The target is a MarR family DNA-binding transcriptional regulator from Cytophagales: MSIEKDIQQNSFKSPYSKAVINIFYTNNWLTSLQMEIFKPFDLTPQQYNVLRILRGQYPEPITVIAIIERMLDKMSNASRLVDKLLAKDLVIRKVCPNDRRAVDVIITQKGLDLLAELDVLQQKWEEQLYGLTECEANQLSCLLDKLRNSEPSNELEELTKKITNN

The starting design is a 77-residue minibinder: SVEEQIRRLMPRFKDQLDEYRRLARDDDDDDDGDDDDDNGDEYEELAEKVLRNALMMLFLITGDPEEAAEYFNEYFN

Backbone model:
Amino acid sequence: MSIEKDIQQNSFKSPYSKAVINIFYTNNWLTSLQMEIFKPFDLTPQQYNVLRILRGQYPEPITVIAIIERMLDKMSNASRLVDKLLAKDLVIRKVCPNDRRAVDVIITQKGLDLLAELDVLQQKWEEQLYGLTECEANQLSCLLDKLRNSEPSNELEELTKKITNN
Amino acid sequence: SVEEQIRRLMPRFKDQLDEYRRLARDDDDDDDGDDDDDNGDEYEELAEKVLRNALMMLFLITGDPEEAAEYFNEYFN
């Protein structure tokens, strides 16, 4: 076994740690690239995500609860995001006739036009990922799905409960 | 080395944090009364995620909570 291989293994605690560190770093890099697209439009990634969800349901309005269920970050305050989009005329609200507490949301033509412009910029953003082949991108997607679908061990779950309850 | 890995990785997180804090401050100027299109809270939330991810990386790199906290304070406080 070469000394260079041993040194390389000792640079990280484990291949799992190396993978997790790379996931965090890559997420930071991708987020930075996307922010350059959104900043000129005074739009945040979460607002963009809401518009994407609403376009996917267009022309049907959907409730704020349904928006939350579809969001990548389910801890978001979707009601406040909708308020911000309403203020920008990118969405409108409809009050449900049978329950005035239920609010349906639908994207406006202005919102659809904005997303169409962003789609062009997002395609140029995707070109920065061409360091991977399509086969490699598919493999990466499969590996990330596999990572998230692993069932947690009982030992880790028990330790987490112990830390949280103390 | 641990220090070299941290020196290569943390500056990007620091730059992103500074940008989100700058964006949060710019949106809070002069419009405190009616904040419906103010993005300041979302930029603050993004900044918090950057800090949480950076701290997690420092734990994974160092393996020691005290050492991770020292590097965290060096780069972010």

The site is mostly helical. The binder's first two helices cover a largely nonpolar stretch of the target that includes I21, F24, Y25 and M35. Its acidic loop and the start of its second helix meet a more polar region, formed by the target's D42, T44 and Q47 and the basic R80, K84 and K88. Nothing here has been measured; every structure and effect is a prediction.

Should Q5L+D37L be avoided? No, it boosts predicted binding. In the binder's first helix, Q5 gives up a hydrogen bond to the backbone of the target's S11, and leucine rests against the target's F12 instead. In the loop, position 37 moves from the target's K88 to its D83. Added nonpolar contact may explain the gain, though neither edit can be credited alone. This mutant becomes the running best.

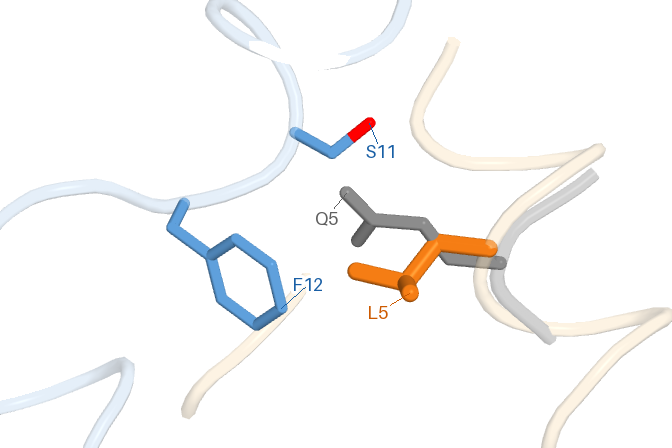
Q5L, with the old side chain in gray, the new one in orange and the target's S11 and F12 in blue. The close-ups each come from a single predicted structure, whose polar contacts are dashed; a bond that most other predictions lack is treated as absent in the text.

If the running best acquires L23T+E42K, which way does binding move? Sharply downward, most likely, and the complex can no longer be modelled reliably. The binder's L23, in the first helix, normally leans on the target's K39. Its E42, in the second, hydrogen-bonds to the target's T44 and Q47, touches L81 and forms a salt bridge with K84. Putting a positive charge beside that lysine is a plausible cause, but the smaller threonine may contribute.

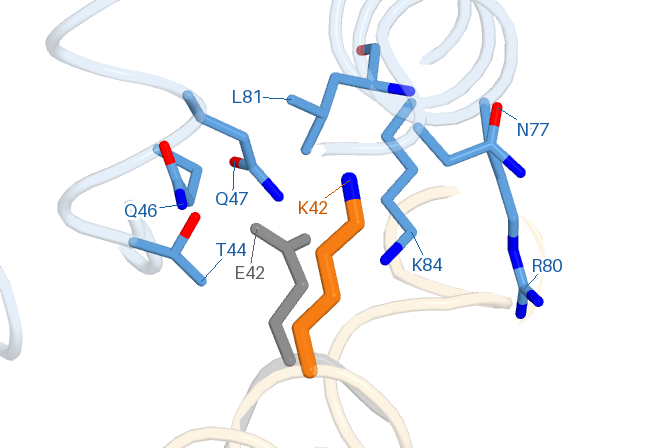
E42K laid onto the earlier pose, with the target's T44, Q47, L81 and K84.

Should we expect Y43H+E45K to leave binding intact, or change it? Change it, much for the worse, by prediction, with no dependable placement of the binder. Both edits fall in the second helix, where Y43 lies against the target's T44 and E45 has no lasting partner. The smaller, more polar histidine may replace tyrosine poorly, or the charge reversal may do the harm.

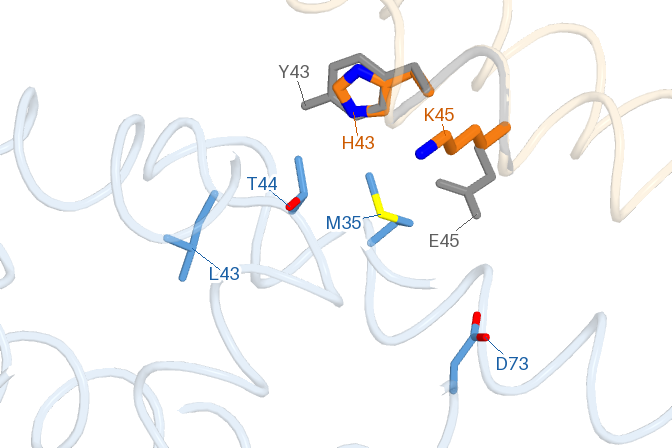
Y43H+E45K laid onto the earlier pose, with the target's M35, L43, T44 and D73.

In which direction does N39H shift affinity? Downward; affinity likely drops. At the start of the binder's second helix, N39 hydrogen-bonds to the target's D42 and Q47 and sits against T44. Histidine keeps all of this and adds a hydrogen bond to the target's K88. Elsewhere, the binder's L46 gains the target's Q46, while its L60 loses the target's F24. The local contacts do not explain the drop, and an extra hydrogen bond evidently guarantees nothing.

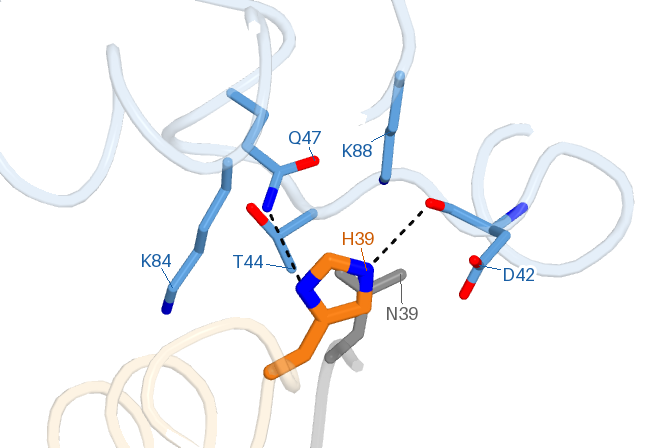
N39H with the target's D42, T44, Q47, K84 and K88.

Is G40D+E42D one to avoid? Not necessarily; it is predicted to be about neutral, so the running best stands. The binder's position 40 finds no regular partner before or after. At 42, aspartate keeps the hydrogen bonds to the target's T44 and Q47 and the salt bridge to K84, trading contact with L81 for Q46. This suggests that the carboxylate matters more than the length of the side chain carrying it.

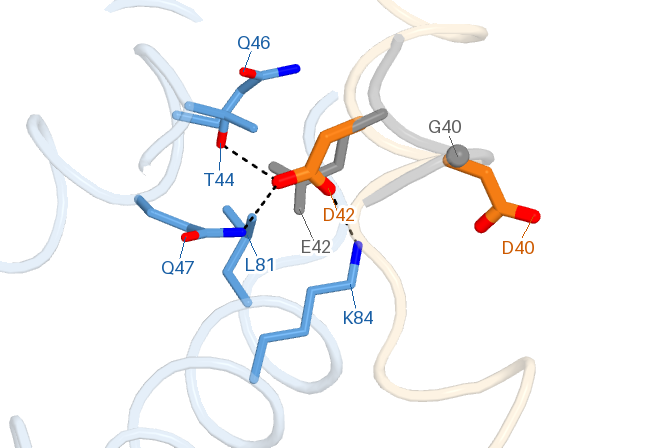
G40D+E42D with the target's T44, Q46, Q47, L81 and K84.

Suppose the running best acquires N39D: where does binding go? Probably nowhere; it stays about flat. Aspartate keeps its hold on the target's T44 and Q47 and gains salt bridges to K84 and K88. However, it loses the hydrogen bonds to the target's D42 and now sits near that residue's negative charge. Attraction and repulsion may roughly cancel, and the edit is not kept.

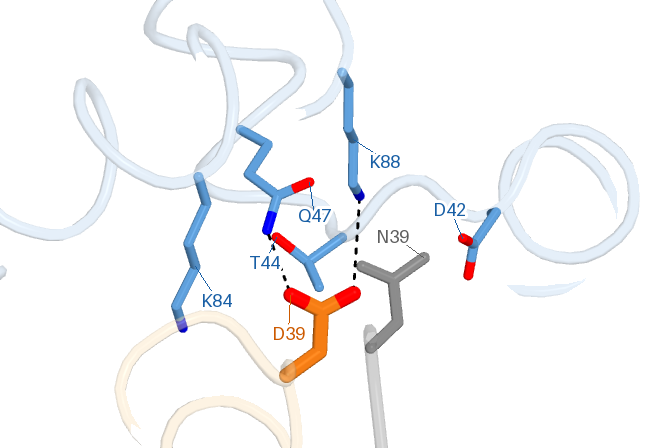
N39D with the target's D42, T44, Q47, K84 and K88.

Does R12M+N39R leave binding intact, or change it? It is predicted to weaken it greatly, leaving the binder's position uncertain. In the first helix, R12 hydrogen-bonds to the target's Y25 and lies along Y25, N28 and W29; methionine lacks its hydrogen-bond donors. Arginine at the binder's position 39 would bring bulk and positive charge toward the target's K84 and K88. Either edit could be responsible.

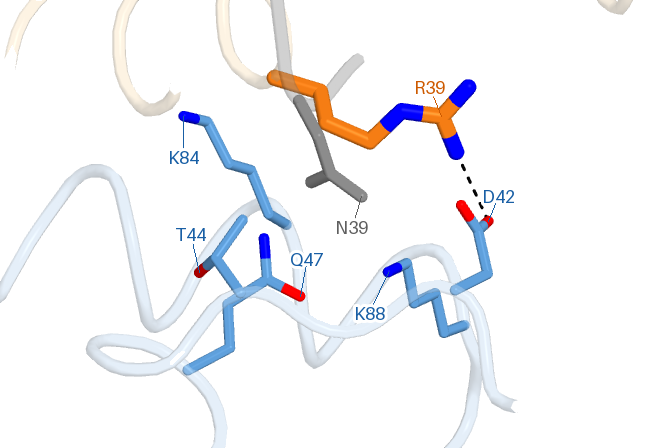
N39R with the target's D42, T44, Q47, K84 and K88.

Which way would you predict L37Y+E42K shifts affinity? Downward; affinity likely falls a long way, and no convincing complex emerges. The binder's loop exchanges the leucine touching the target's D83 for a larger aromatic ring, and position 42 again loses the acid that pairs with the target's K84. A second collapse with E42K strengthens the suspicion against it, although the tyrosine is not cleared.

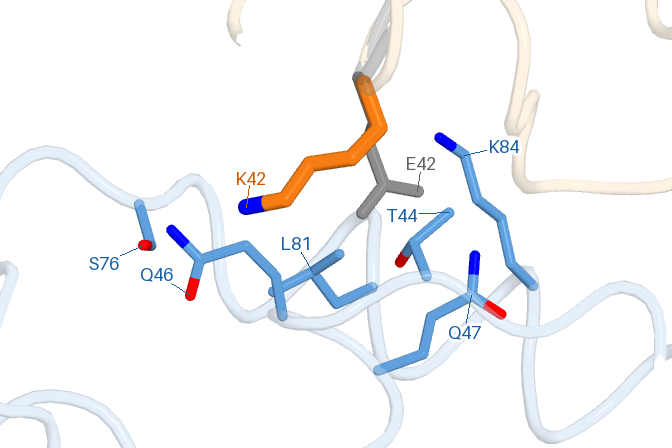
E42K laid onto the earlier pose, with the target's T44, Q47, L81 and K84.

Should L23P+N39T be avoided? Yes, predicted binding drops steeply, and the model cannot settle on an arrangement. Proline replaces the leucine against the target's K39 and, lacking a backbone amide hydrogen, may disrupt the binder's first helix. At the binder's position 39, branched threonine may fail to reach the target's D42 and Q47 as asparagine does. The two effects cannot be separated.

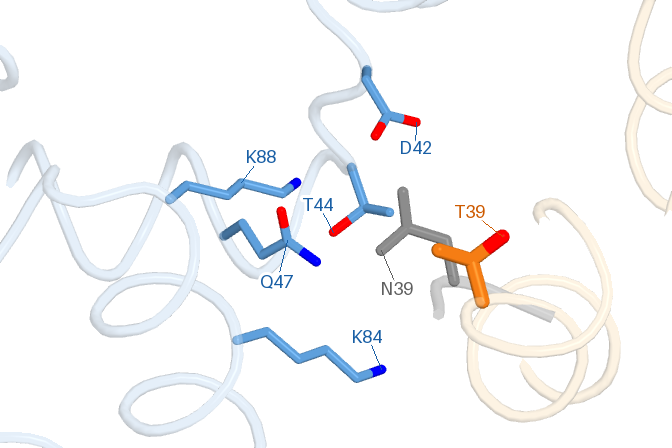
N39T laid onto the earlier pose, with the target's D42, T44, Q47, K84 and K88.

Imagine adding T62D to the running best: which way does binding move? Downward, most likely. This second-helix position only grazes the target's K13 with either side chain, so the changes appear elsewhere. The binder's L5, L9 and R12 lose contact with the target's F12, Y25 and N28 respectively, while its L46 and N53 gain the target's M35 and N28. Aspartate, a poor helix former, may alter how the helices sit, but the local contacts offer no explanation.

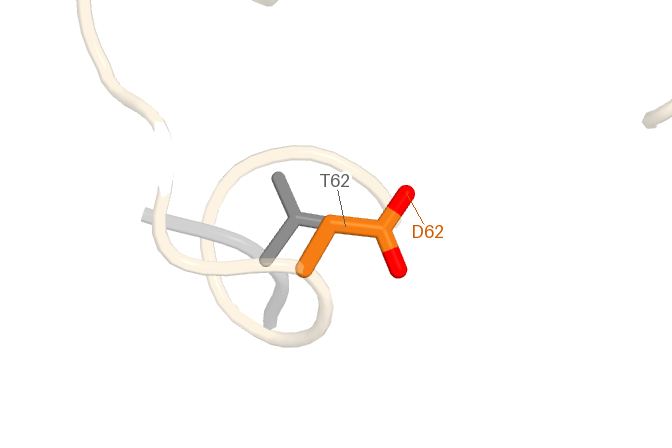
T62D, with no target residue close enough to be drawn.

Can we expect L9A+R12Q to preserve binding, or to change it? Change it for the worse, according to the prediction. Both residues belong to the binder's first helix and rest on the target's Y25. Alanine no longer reaches the ring. Glutamine still touches it, but loses arginine's hydrogen bond and its contacts with the target's N28 and W29. The shorter pair probably leaves this aromatic surface too poorly covered.

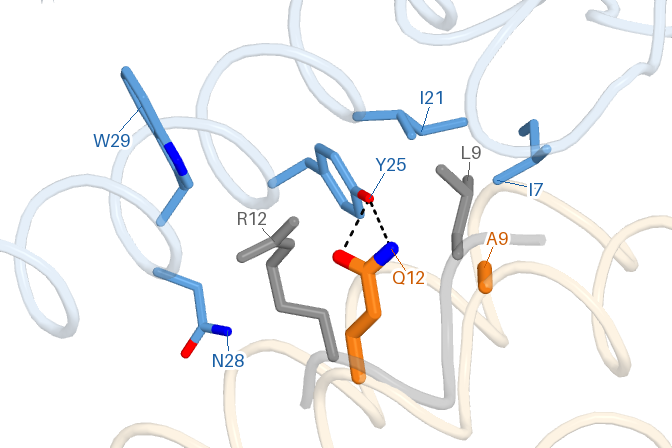
L9A+R12Q with the target's Y25, N28 and W29.

What does F13L+D38S do to affinity? It likely raises it. In the binder's first helix, leucine keeps phenylalanine's contact with the target's Y25 but lets go of N28, as does the neighboring R12. The binder's Q16 now nestles against that N28, its N53 hydrogen-bonds to it, and its M57 reaches the target's I21. In the loop, serine preserves the backbone hydrogen bond to the target's K84. The smaller leucine may let its neighbors settle closer, though serine could share the credit. Both edits join the running best.

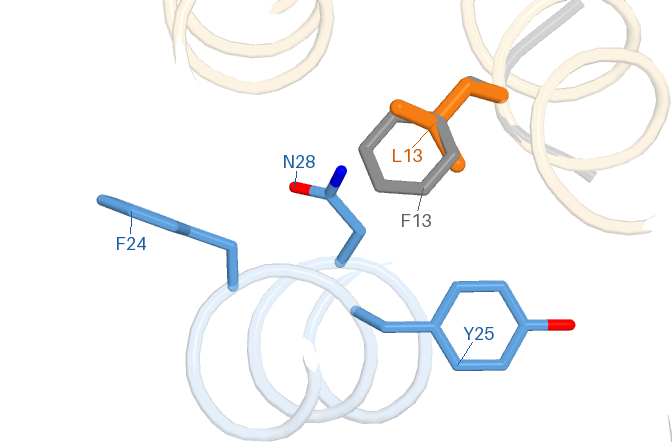
F13L with the target's F24, Y25 and N28.

Should we steer clear of I61W? No, it improves predicted binding. The second-helix isoleucine only brushes the target's K13 and I21, and tryptophan merely brushes I21. Yet the binder shifts: its L5 leaves the target's F12 for K18, I21 and N22, and its Q16 loses a hydrogen bond to the backbone of the target's N28. The benefit appears indirect, perhaps because the bulky ring reseats the first helix. This mutant is now the running best.

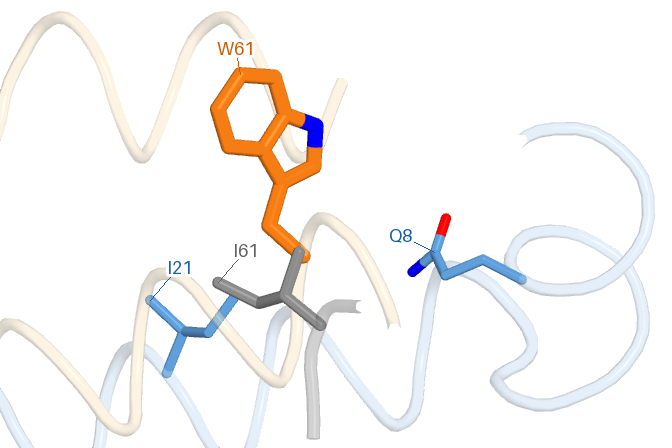
I61W with the target's Q8 and I21.

If the running best takes on E42Y, where does binding head? Far downward, most likely. Tyrosine lies against the target's T44 and P45, but the hydrogen bonds to T44 and Q47, the contact with L81 and the salt bridge to K84 all disappear. The binder's neighboring D41 also loses its bridge to the target's K84, and its Y43 leaves the target's T44. Because this edit comes alone, it is the clearest evidence that the position favors an acid.

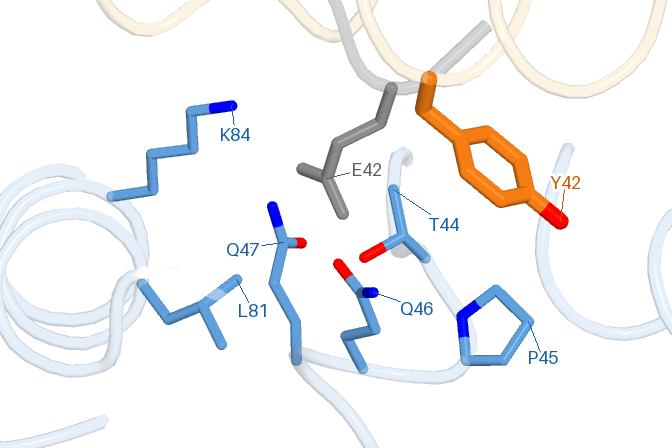
E42Y with the target's T44, P45, Q47, L81 and K84.

Would L5Y+E67D leave binding as it is, or change it? Change it, probably for the worse. Tyrosine at the binder's position 5 gains a hydrogen bond to the target's N22 but gives up leucine's contacts with K18 and I21. Position 67, in the third helix, stays out of regular contact. The lost nonpolar fit is the likelier cause, although aspartate could also weaken its own helix.

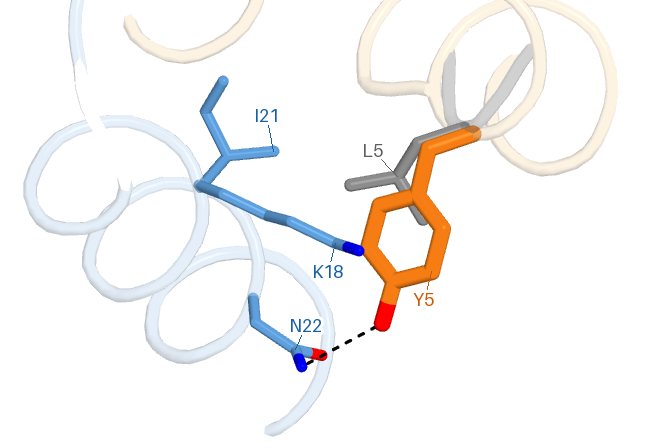
L5Y with the target's K18, I21 and N22.

In which direction does V2I+L23Q move affinity? Downward; it likely drops. At the start of the binder's first helix, isoleucine keeps the target's K18 but exchanges S14 for K13. Farther along, glutamine only skims the target's M35 and K39, where leucine sat firmly against K39. The binder's L5 also loses the target's I21 and N22. The helix seems to loosen at both ends, and neither edit can be singled out.

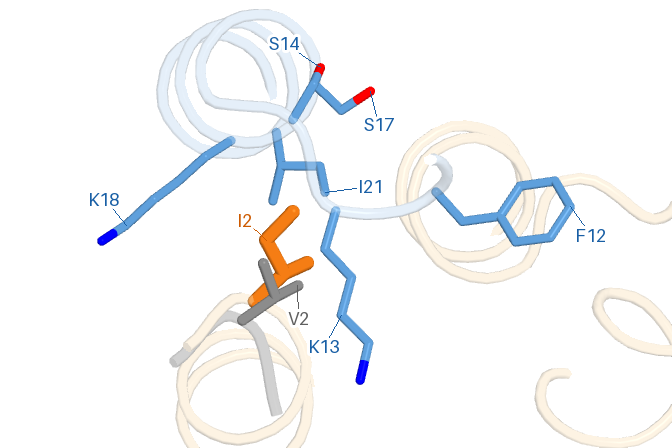
V2I with the target's K13, S14 and K18.

Should D36S be avoided? Not necessarily; its predicted effect is about neutral, and the running best stays. This binder loop residue hydrogen-bonds to the target's R80 through the backbone, and serine does the same. That probably explains why its charge is dispensable even beside an arginine.

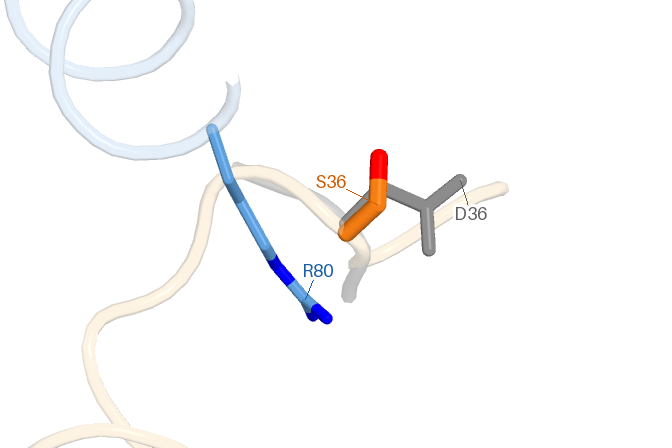
D36S with the target's R80.

Were the running best to acquire L37V+E42M, which way would binding move? Steeply downward, most likely. In the binder's loop, valine hardly reaches the target's K84, whereas leucine lies against both D83 and K84. Methionine at 42 retains only contact with the target's T44, without glutamate's hydrogen bonds or salt bridge. The binder's L5 also loses the target's K18 and N22. The missing carboxylate fits the earlier pattern, though valine may add to the damage.

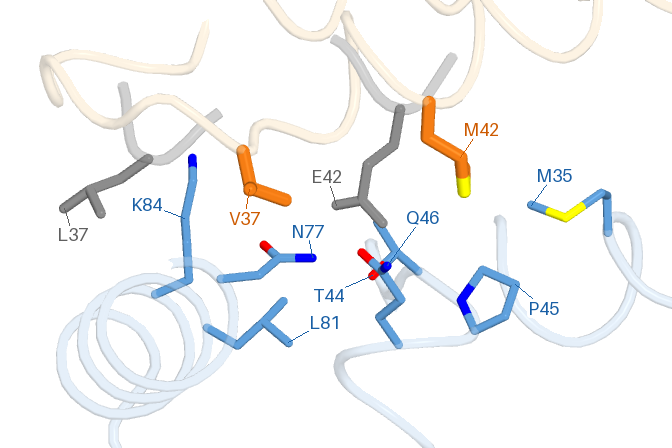
L37V+E42M with the target's T44, P45, L81 and K84.

Which design comes out best overall? It carries Q5L+F13L+D37L+D38S+I61W, has a confidently modelled interface and is predicted to bind far better than the start: SVEELIRRLMPRLKDQLDEYRRLARDDDDDDDGDDDLSNGDEYEELAEKVLRNALMMLFLWTGDPEEAAEYFNEYFN

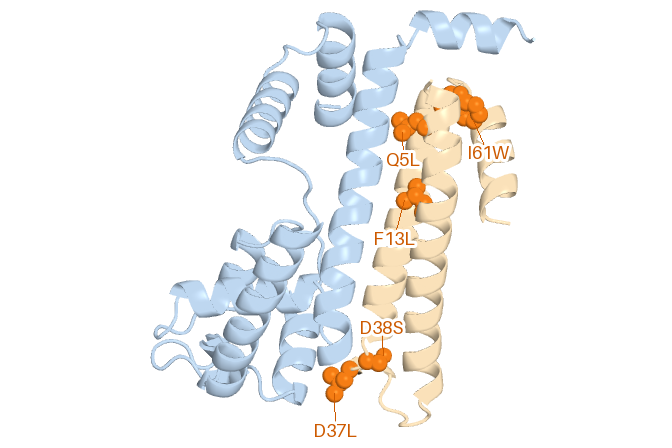
The final complex, with the target in pale blue, the binder in pale orange and the side chains that differ from the start as orange spheres.

So what does this target want from a binder? In the polar region, the predictions favor an acid at binder position 42, joining the target's T44, Q47 and K84. Glutamate or aspartate serves, while every mutant with lysine, tyrosine or methionine there fares far worse. Position 39 suits asparagine or aspartate over histidine. The binder's D41 adds salt bridges to the target's R80 and K84, and loop positions 36 and 38 bond through the backbone and accept serine.

Along the helices, the predictions favor nonpolar coverage. The best design has leucines at 5, 9, 13 and 23, R12 against the target's Y25, and M56, M57 and L60 over the target's V20, I21, F24 and Y25. Leucine at 37 and tyrosine at 43 are worth keeping, although the evidence for these and the other leucines comes from paired edits. Tryptophan at 61 helps on its own, apparently indirectly. The predictions argue against aspartate at 62, shortening the side chains at 9 and 12 together, bringing positive charge toward the target's K84, and trading nonpolar contact for an extra hydrogen bond.